The target was a DUF1828 domain-containing protein from Streptomyces.

Target sequence: MPQQAGPASEGRASDADWEAPYYRVRAAGFQVLFLVEPDEAIEEVCNVDAEVHLADGSRWSSTIFTLAEVDRLMRSWEASGEAVSGQCFFCADGLIVRNPGIGSMVRVIAALVASGELDGVFRRIADPE

Starting antibody Fv, numbered sequentially along each chain: VH: EVQLVQSGAEVKKPGESLRISCKGSGYTFTDYFISWVRQMPGKGLEWMGRIYPYNSKTNYSPSFQGHVTLSADKSISTAYLQWSSLKASDTAIYYCARSDARSGLTFDSWGQGTLVTVSS VL: DIQMTQSPSSLSASVGDRVTITCRASQSVYILVNWYQQKPGKAPKLLIYAADRLQSGVPSRFSGRLSGTDFTLTISSLQPEDFATYYCQQTFYDPLTFGQGTKVEIK

Predicted starting complex, target first:
């Protein structure tokens, strides 16, 4: 499992930490919580549920796949018969990214937040009553 | 039509208190953060902190923590920057700016600035 | 704190010149960098957000680019109204930080 980094590594010590079952990345305007398998290397993550918690209290979810992972899944479904025998990929609230790893995914999320496009890609999680 | 209108210039002595204001209009005030930015004479821009008027949550720059207080009165769409004891080094122009967590905390609208002069 | 280092601190240019200002972040701030223009006695005005996106109402002669932690603002053909001071800003980490500014002066 990744550990919080020392002063000279990627970001500051409070930039990312484990709070099982989540790997959490903190920014000024948002946090991202990745539901990562315990034995999965964070730089190789290719299929992960993610939540973005904006500083205004809103929460947003997506499942993030790499393009290579989508291809692998569709090939697997050819064998199983799922998704019209692998002829399509459909995932509500899915985001396909080119590169694996939490760092690459945060880069994409930061861009979506900065451009105001998060709400067109992630699904709003209903607020607690 | 989005406007942030700040209170007028102030001339103060060291040790005096001061509160300056920033009134927002043309948008839903509680949907946006208000940040405060200091510009000392002939110098650049320094972020001081932000407040979320919806719930009054604040985030301060460490350089200003404990020296200034941010507050808001959402019933009149107004944010405040306050000193309990001014120093001569507080002489500067102070801007308010709004930002949105959903847009990466970009400062898309600014107040006109409030000149604060602190001299003995 | 993230240090945003602008260069140059000042430059002199003529109307019609291509001007490039650079800003380097001390560590990755992803694409969360904005550019502001400030004229004497006026509040800053947003030009570019998300490193390379043009704010509504800003002339297309302004553009932004990034490579890693290096961010650039380019004015393709300088106009009389562009003589001002320009600031970059990162918004990925608290505290939010600005570059020290670049003053663009008439030659």
């Amino acid at each position: 499992m990744p550990q919080q980094a020392g002063p000279a590594s990627e970001g500051r010590a409070s930039d990312a930490d484990w709070e099982a079952p989540y790997y959490r990345v903190r920014a000024a305007g948002f946090q991202v919580l990745f539901l990562v398998e315990p034995d999965e290397a964070i730089e190789e993550v290719c299929n992960v549920d993610a939540e973005v918690h904006l500083a205004d209290g809103s929460r947003w979810s997506s499942t993030i796949f790499t393009l290579a992972e989508v291809d692998r899944l569709m090939r697997s479904w050819e064998a199983s018969g799922e998704a019209v025998s692998g002829q399509c990929f459909f995932c509500a609230d899915g985001l396909i990214v080119r590169n694996p790893g939490i760092g690459s995914m945060v880069r994409v999320i930061a861009a979506l937040v900065a451009s105001g496009e998060l709400d067109g890609v992630f699904r709003r999680i209903a607020d607690p009553e | 039509e989005v406007q942030l209108v700040q209170s007028g210039a102030e001339v103060k002595k060291p040790g005096e208190s001061l509160r300056i204001s920033c009134k927002g209009s043309g948008y839903t005030f509680t949907d946006y953060f208000i940040s405060w930015v200091r510009q000392m004479p002939g110098k650049g821009l320094e972020w001081m902190g932000r407040i979320y008027p919806y719930n009054s949550k604040t985030n301060y720059s460490p350089s200003f923590q404990g020296h200034v207080t941010l507050s808001a009165d959402k019933s009149i769409s107004t944010a405040y920057l306050q000193w309990s004891s001014l120093k001569a080094s507080d002489t500067a122009i102070y801007y308010c700016a709004r930002s949105d967590a959903r847009s990466g905390l970009t400062f898309d609208s600014w107040g006109q600035g409030t000149l604060v002069t602190v001299s003995s | 704190d993230i240090q945003m280092t602008q260069s140059p601190s000042s430059l002199s240019a003529s109307v019609g010149d291509r001007v490039t200002i650079t800003c380097r972040a001390s560590q990755s701030v992803y694409i969360l960098v904005n550019w502001y223009q400030q004229k004497p006695g006026k509040a800053p005005k947003l030009l570019i957000y998300a490193a390379d996106r043009l704010q509504s109402g800003v002339p297309s002669r302004f553009s932004g680019r990034l490579s890693g932690t290096d961010f650039t603002l380019t004015i393709s053909s300088l106009q009389p109204e562009d003589f001002a001071t320009y600031y970059c800003q990162q918004t990925f980490y608290d505290p939010l930080t600005f570059g020290q500014g670049t003053k663009v002066e008439i030659k």

All structures and binding effects described here were computed rather than measured, so however plausible they seem, they remain predictions.

## Step 1: Light-chain positions 32 and 53

The mutations L:Leu32Trp and L:Arg53Asn together ranked far worse than the starting design, which served as the reference, meaning the best design so far. (H: and L: mark the antibody's heavy and light chains, and target residues have no prefix.)

In the reference, L:Leu32 of CDR-L1 rested against Ala114 on a target helix, while L:Arg53 of CDR-L2 touched Ser115 and formed a salt bridge with Glu117. The variant could not be placed reliably on the target, so its contacts were unknown. Tryptophan may have crowded the helix, and neutral asparagine cannot form a salt bridge, but the two effects could not be separated.

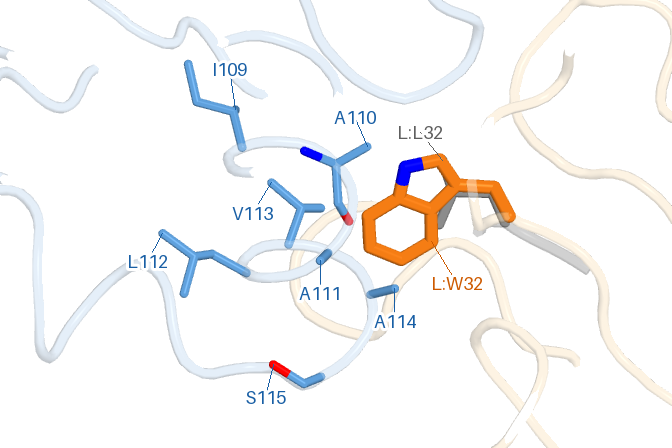
L:Leu32Trp is overlaid on the reference pose, with the old side chain in gray, the new one in orange and target residues Ile109 to Ser115 in blue. Throughout, dashed lines are the polar contacts of just the one model drawn; the discussion ignores those that don't recur across predictions.

## Step 2: Histidine in CDR-L2

On its own, L:Arg53His underperformed badly in silico and gave no dependable binding pose. Histidine is shorter than arginine and mostly uncharged at neutral pH, so it would be a poor partner for Glu117. This suggested that the starting design relied on that salt bridge.

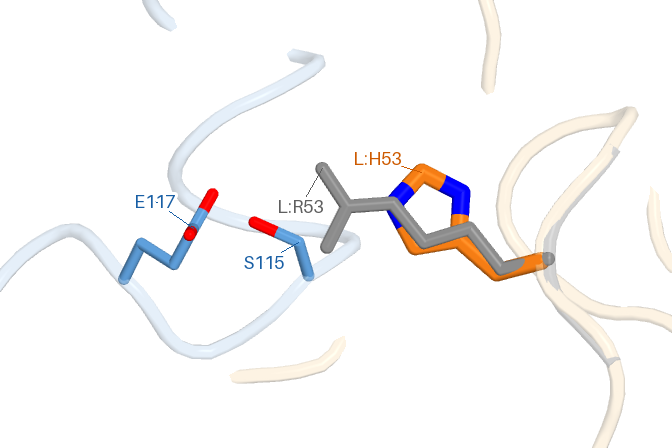
L:Arg53His is superimposed on the reference beside target Ser115 and Glu117.

## Step 3: Valine in CDR-H3

The predicted effect of H:Ala101Val was strongly negative. The alanine had nestled against Ala55 and Asp56 in a target loop, and with valine the pose became uncertain. Valine branches right next to the backbone, and there was probably no room for its extra methyl groups.

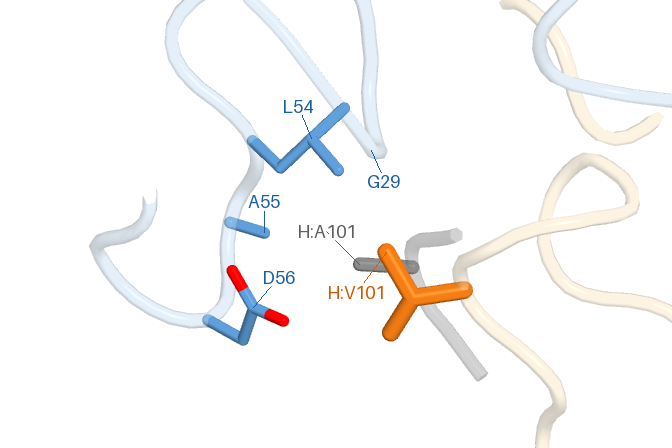
H:Ala101Val is laid over the reference near target Gly29, Leu54, Ala55 and Asp56.

## Step 4: Mutations in three loops

A variant combining H:Tyr52Gly, H:Ser103Thr and L:Asp94Gly came out far behind in the prediction. H:Tyr52 of CDR-H2 had leaned on Asp56, and H:Ser103 of CDR-H3 had grazed Val113, Ala114 and Gly116. In CDR-L3, L:Asp94 had contacted Ala28 and made a backbone hydrogen bond to Arg12.

No trustworthy complex emerged. The glycines removed packing surface and may have loosened their loops, although no single mutation could be blamed.

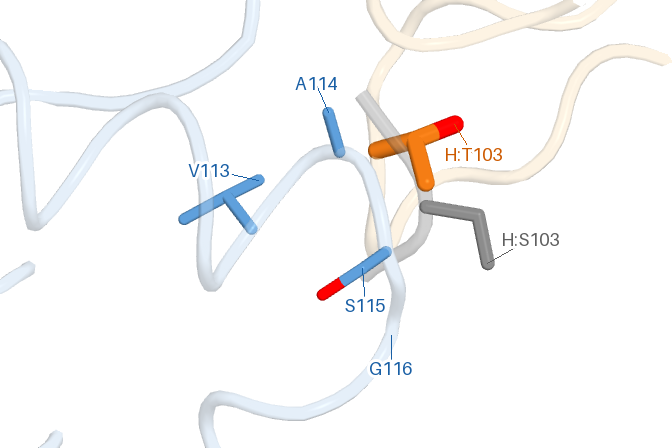
H:Ser103Thr is overlaid on the reference next to target Val113 through Gly116.

## Step 5: Alanine in CDR-L1

L:Leu32Ala ranked far worse, leaving the antibody without a well-defined placement. Trimming the leucine presumably removed its hydrophobic contact with Ala114. A helix face rich in alanines offers little protruding surface, so the binder may need a longer side chain to reach it.

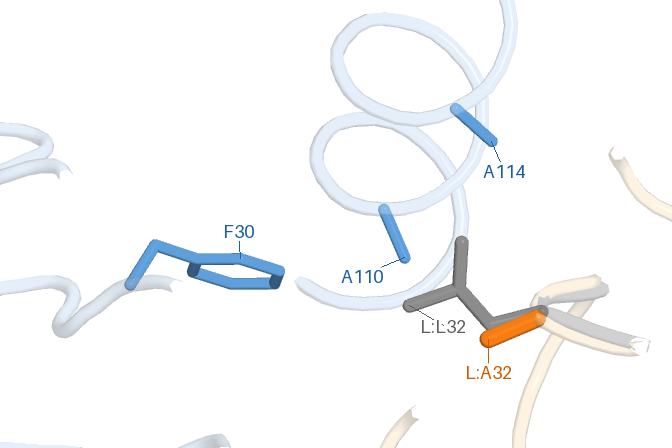
L:Leu32Ala appears in the reference pose with target Phe30, Ala110 and Ala114.

## Step 6: Isoleucine in CDR-L3

With L:Asp94Ile, the design underperformed by a wide margin in silico. Isoleucine could in principle have kept both the Ala28 contact and the backbone hydrogen bond to Arg12, but there was no reliable structure in which to check. Its branched shape may have disturbed the loop, or the lost negative charge may have mattered near Arg12.

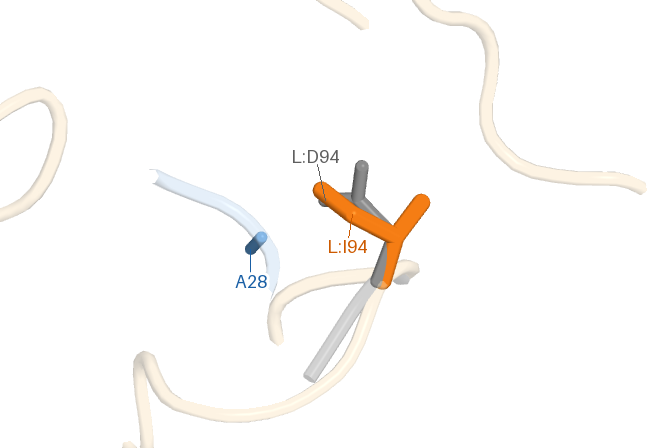
L:Asp94Ile is superimposed on the reference beside target Ala28.

## Step 7: Two amide side chains

Pairing H:Ser103Asn with L:Arg53Gln had a large negative predicted effect. The serine had only brushed the end of the target helix, whereas the arginine had paired with Glu117. Loss of that charge pair would fit step 2, but the pose was unresolved and the larger asparagine may also have contributed.

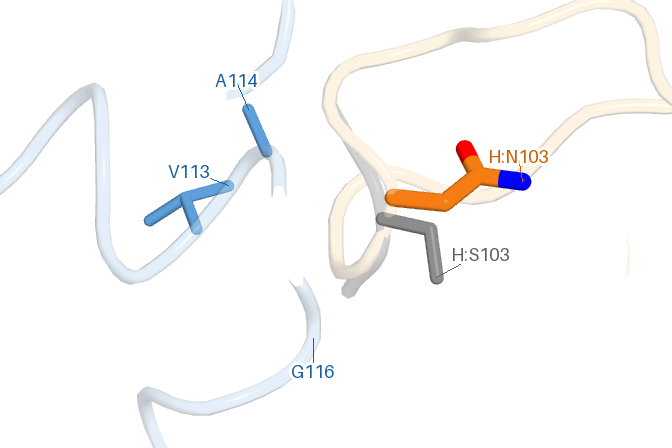
H:Ser103Asn is laid over the reference near target Val113, Ala114 and Gly116.

## Step 8: A charge reversal with two other mutations

Together, H:Tyr52Asn, H:Arg102Glu and L:Arg53Ile ranked far worse. H:Arg102 of CDR-H3 had lain against Leu54 and formed a salt bridge with Asp56, which a glutamate would be expected to repel. The other mutations removed the aromatic ring beside Asp56 and the charged partner of Glu117. With no credible pose and several changes at once, the cause stayed open.

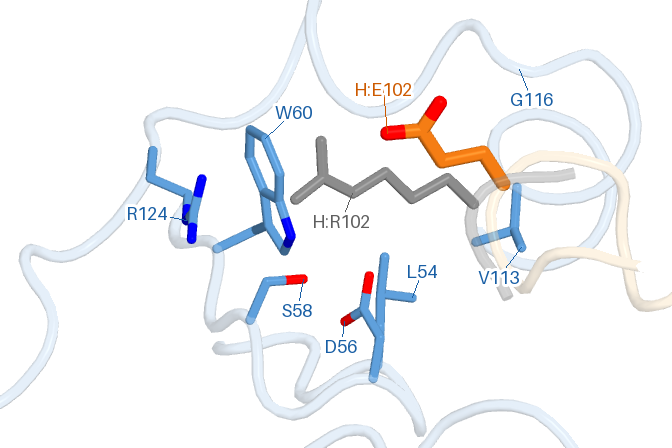
H:Arg102Glu appears in the reference pose among target residues including Leu54, Asp56 and Arg124.

## Step 9: Tyrosine in CDR-H3

H:Arg102Tyr alone came out far behind in the prediction, and the starting design remained the reference. The variant's contacts could not be established. Tyrosine offers ample packing surface, but a rigid, neutral ring apparently could not replace a flexible, positive side chain beside Leu54 and Asp56.

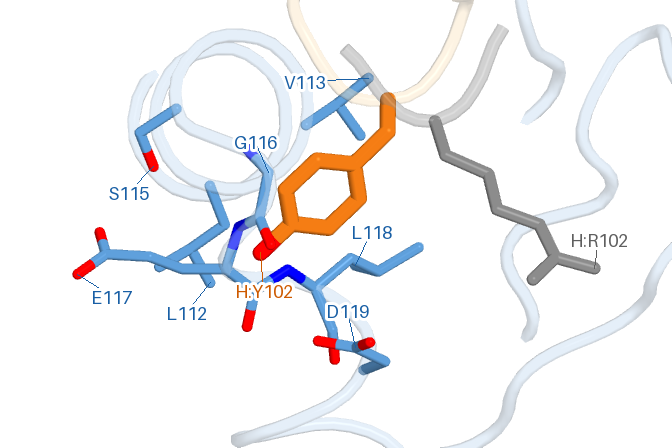
H:Arg102Tyr is overlaid on the reference with target residues including Val113, Gly116, Glu117 and Asp119.

## Step 10: Two mutations in CDR-H2

The combination of H:Tyr54Lys and H:Thr58Ala outperformed the starting design in silico and became the reference. Neither position touched the target consistently before or after, so the contacts did not explain the gain.

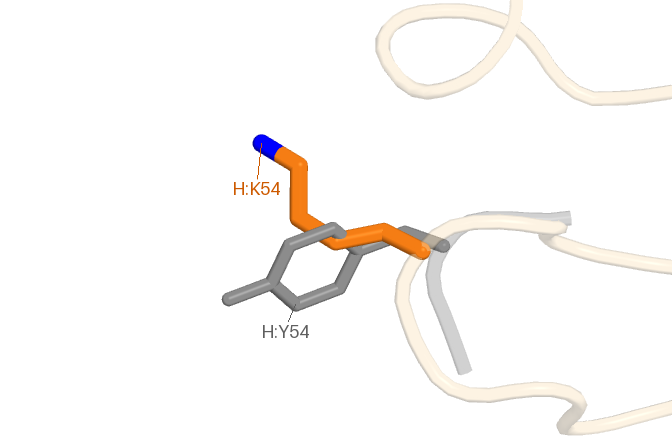
H:Tyr54Lys is shown with no target residue near enough to draw.

## Step 11: Lysine in CDR-H3

H:Arg102Lys ranked better and was carried forward with the CDR-H2 mutations. Lysine lay against Leu54 and Asp56. It lacked the arginine's salt bridge, but also its close approach to the like-charged Arg124. Easing that repulsion while keeping a positive charge near Asp56 may explain why lysine suited a site where tyrosine had not.

Other contacts shifted too. H:Asp100 no longer sat close to the like-charged Asp56, H:Ala101 lost its packing against Ala55, and L:Leu32 moved from Ala114 to Ala110.

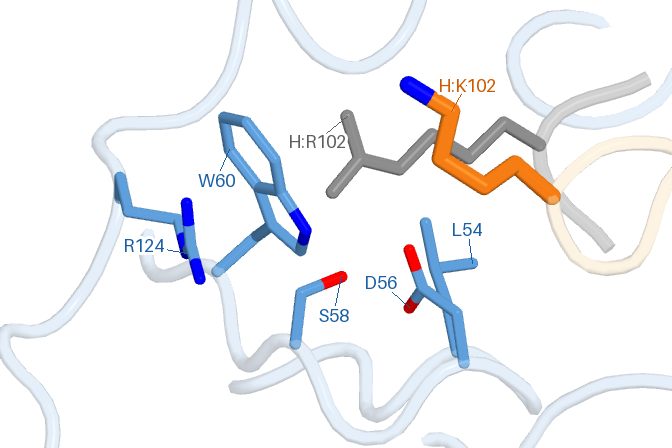
H:Arg102Lys is shown with target Leu54, Asp56, Ser58, Trp60 and Arg124.

## Step 12: Methionine and threonine in the light chain

The predicted effect of L:Leu32Met with L:Arg53Thr was negative. Methionine kept the leucine's contact with Ala110 and added Phe30 and Ala114, while L:Phe92 also gained contact with Phe30. L:Arg53 by now only skimmed Ser115, and threonine made no lasting contact. The added packing therefore did not bring a better rank, and the contacts offered no clear reason why.

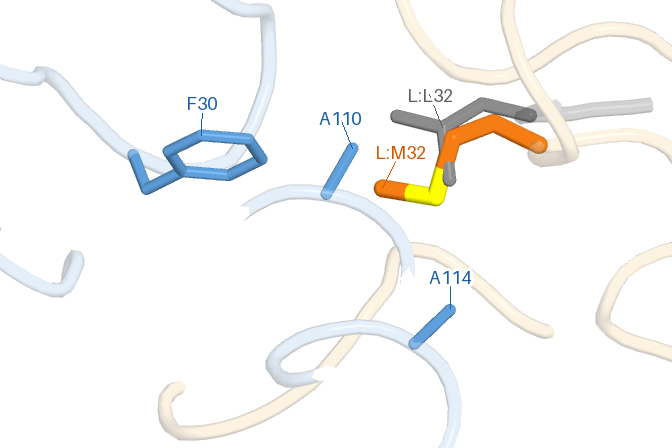
L:Leu32Met is shown beside target Phe30, Ala110 and Ala114.

## Step 13: Tryptophan in CDR-L3

L:Tyr93Trp underperformed the reference in silico. Tyrosine had covered both Ala13 and Asp15 in a loop near the target's N-terminus, but tryptophan retained only Asp15. The larger double ring seemed to match this patch less well than a single ring.

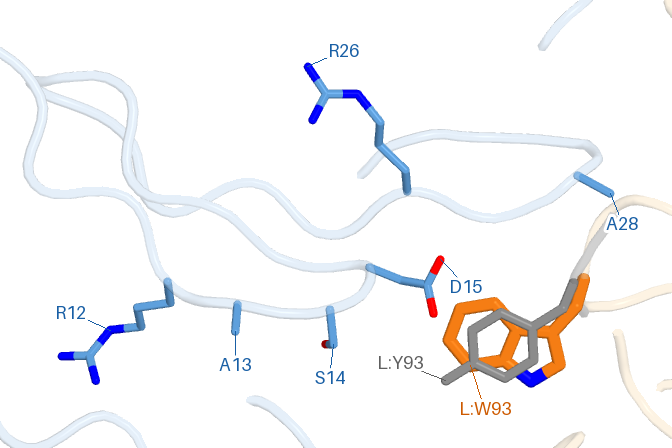
L:Tyr93Trp is shown with target Arg12 through Asp15, Arg26 and Ala28.

## Step 14: Exchanging lysine and tyrosine

Introducing H:Lys102Tyr and L:Tyr30Lys put the design far behind in the prediction, with no convincing pose. Tyrosine replaced the lysine beside Leu54 and Asp56, echoing step 9. In CDR-L1, L:Tyr30 had rested on Val106 and Arg107, and lysine there would bring a positive charge near that arginine. Either mutation, or both, could have been responsible.

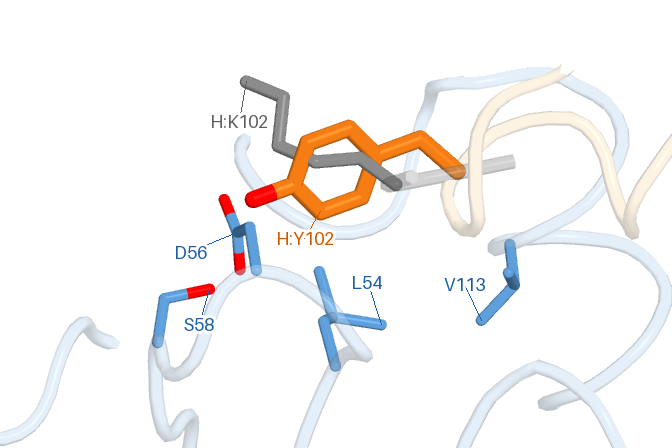
H:Lys102Tyr is superimposed on the reference near target Leu54, Asp56, Ser58 and Val113.

## Step 15: Replacing two threonines

The variant with H:Thr28Asp and L:Thr91Val ranked about level with the reference and was not kept. The CDR-H1 position made no steady target contact with either side chain, and the valine in CDR-L3 grazed Ala28 just as the similarly shaped threonine had. H:Lys102 lost its contact with Leu54 at no evident net cost.

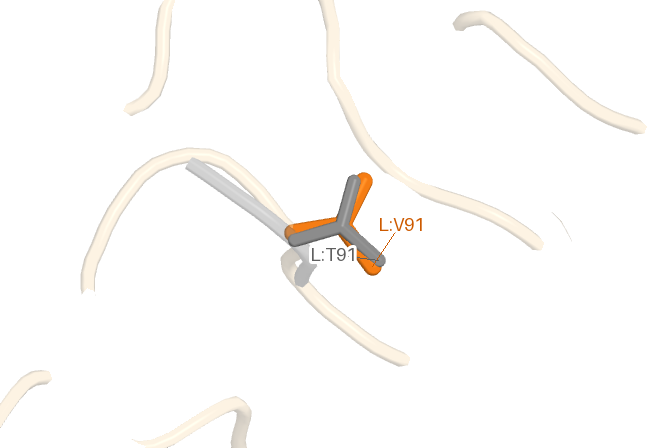
L:Thr91Val is shown without target residues, none being close enough to draw.

## Step 16: Three hydrophobic substitutions

For H:Phe33Met, H:Ser103Phe and H:Leu105Phe together, the predicted effect was strongly negative. H:Phe33 of CDR-H1 had contacted Ala55, H:Ser103 had lightly touched the helix end, and H:Leu105 had fitted against Ala28 and Gly29. Two new rings may have overfilled the space around CDR-H3, though the variant's placement was too uncertain to confirm this, and losing the ring beside Ala55 could also have mattered.

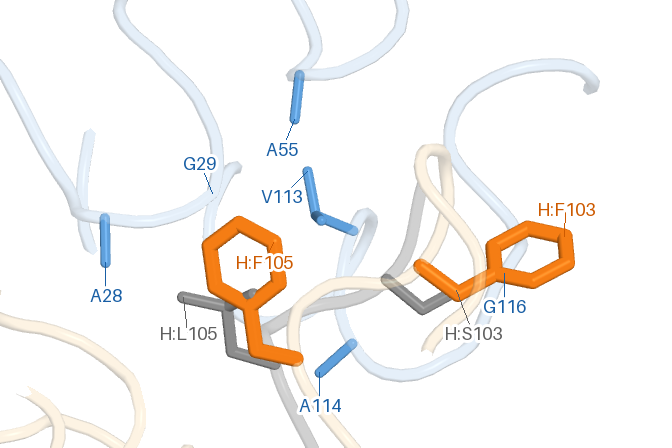
H:Leu105Phe and H:Ser103Phe are shown with target Ala28, Gly29, Ala55, Val113, Ala114 and Gly116.

## Step 17: Alanine, isoleucine and phenylalanine

Combining H:Gly104Ala, L:Arg53Ile and L:Tyr93Phe brought the design out ahead in the prediction, and all three were kept. In CDR-H3, glycine had scarcely reached Val113, whereas alanine settled against Ala114. Nearby, H:Ala101 gained a backbone-to-backbone hydrogen bond with Ala55. L:Phe93 preserved the contacts with Ala13 and Asp15, suggesting that the tyrosine hydroxyl was dispensable.

L:Ile53 only brushed Ser115, like the arginine it replaced. That arginine no longer paired with Glu117 in the reference, which may be why it could now be exchanged. The new CDR-H3 contacts offered a plausible explanation for the gain, but none of these mutations was tested alone.

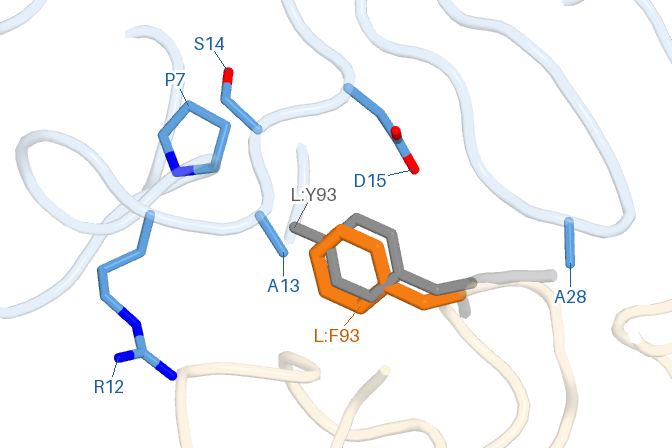
L:Tyr93Phe is shown with target Pro7, Arg12 through Asp15, and Ala28.

## The resulting design

The best design was that of step 17, which ranked far better than the start and had a confidently predicted interface. It carried H:Tyr54Lys, H:Thr58Ala, H:Arg102Lys, H:Gly104Ala, L:Arg53Ile and L:Tyr93Phe.

Final sequence: VH: EVQLVQSGAEVKKPGESLRISCKGSGYTFTDYFISWVRQMPGKGLEWMGRIYPKNSKANYSPSFQGHVTLSADKSISTAYLQWSSLKASDTAIYYCARSDAKSALTFDSWGQGTLVTVSS VL: DIQMTQSPSSLSASVGDRVTITCRASQSVYILVNWYQQKPGKAPKLLIYAADILQSGVPSRFSGRLSGTDFTLTISSLQPEDFATYYCQQTFFDPLTFGQGTKVEIK

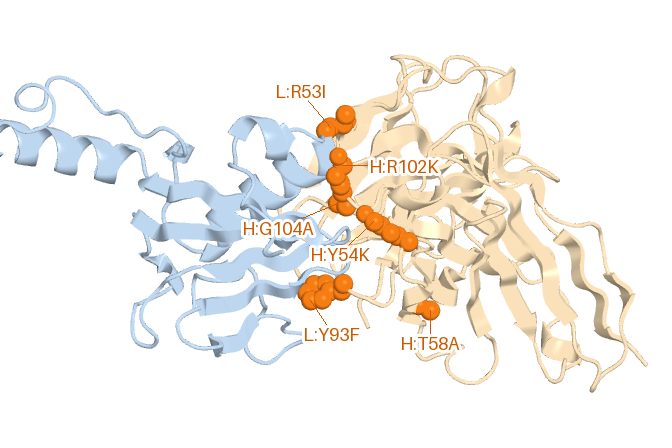
The whole final complex is shown with the target in pale blue, the antibody in pale orange and the side chains that differ from the start as orange spheres.

## What the predictions favored

The predictions favored close, largely nonpolar packing, secured by hydrogen bonds to the target's backbone. Around Ala28, these bonds came from the side chain of H:Arg50 and the backbone of L:Phe92, with H:Leu105 and L:Asp94 packed alongside. L:Tyr30, L:Ile31 and L:Leu32 covered the target helix between Gly103 and Ala111, and the small H:Ala104 met Ala114. A single aromatic ring, as in L:Phe93, suited Ala13 and Asp15.

At the target's Leu54 to Asp56 segment, the preferred arrangement was a small residue, H:Ala101, whose backbone bonded to Ala55, followed by a flexible, positive one, with H:Lys102 ranking above arginine. The rings of H:Phe33 and H:Tyr52 completed this patch.

Single mutations argued against enlarging H:Ala101 to valine, putting tyrosine at heavy-chain position 102, shrinking L:Leu32 to alanine, placing tryptophan at light-chain position 93 or replacing L:Asp94 with isoleucine. Extra rings in CDR-H3 at positions 103 and 105 were also disfavored, though only within a combination. Replacing L:Arg53 appeared costly while it paired with Glu117 but was tolerated in the final design, so a residue's current contacts are worth checking before it is mutated.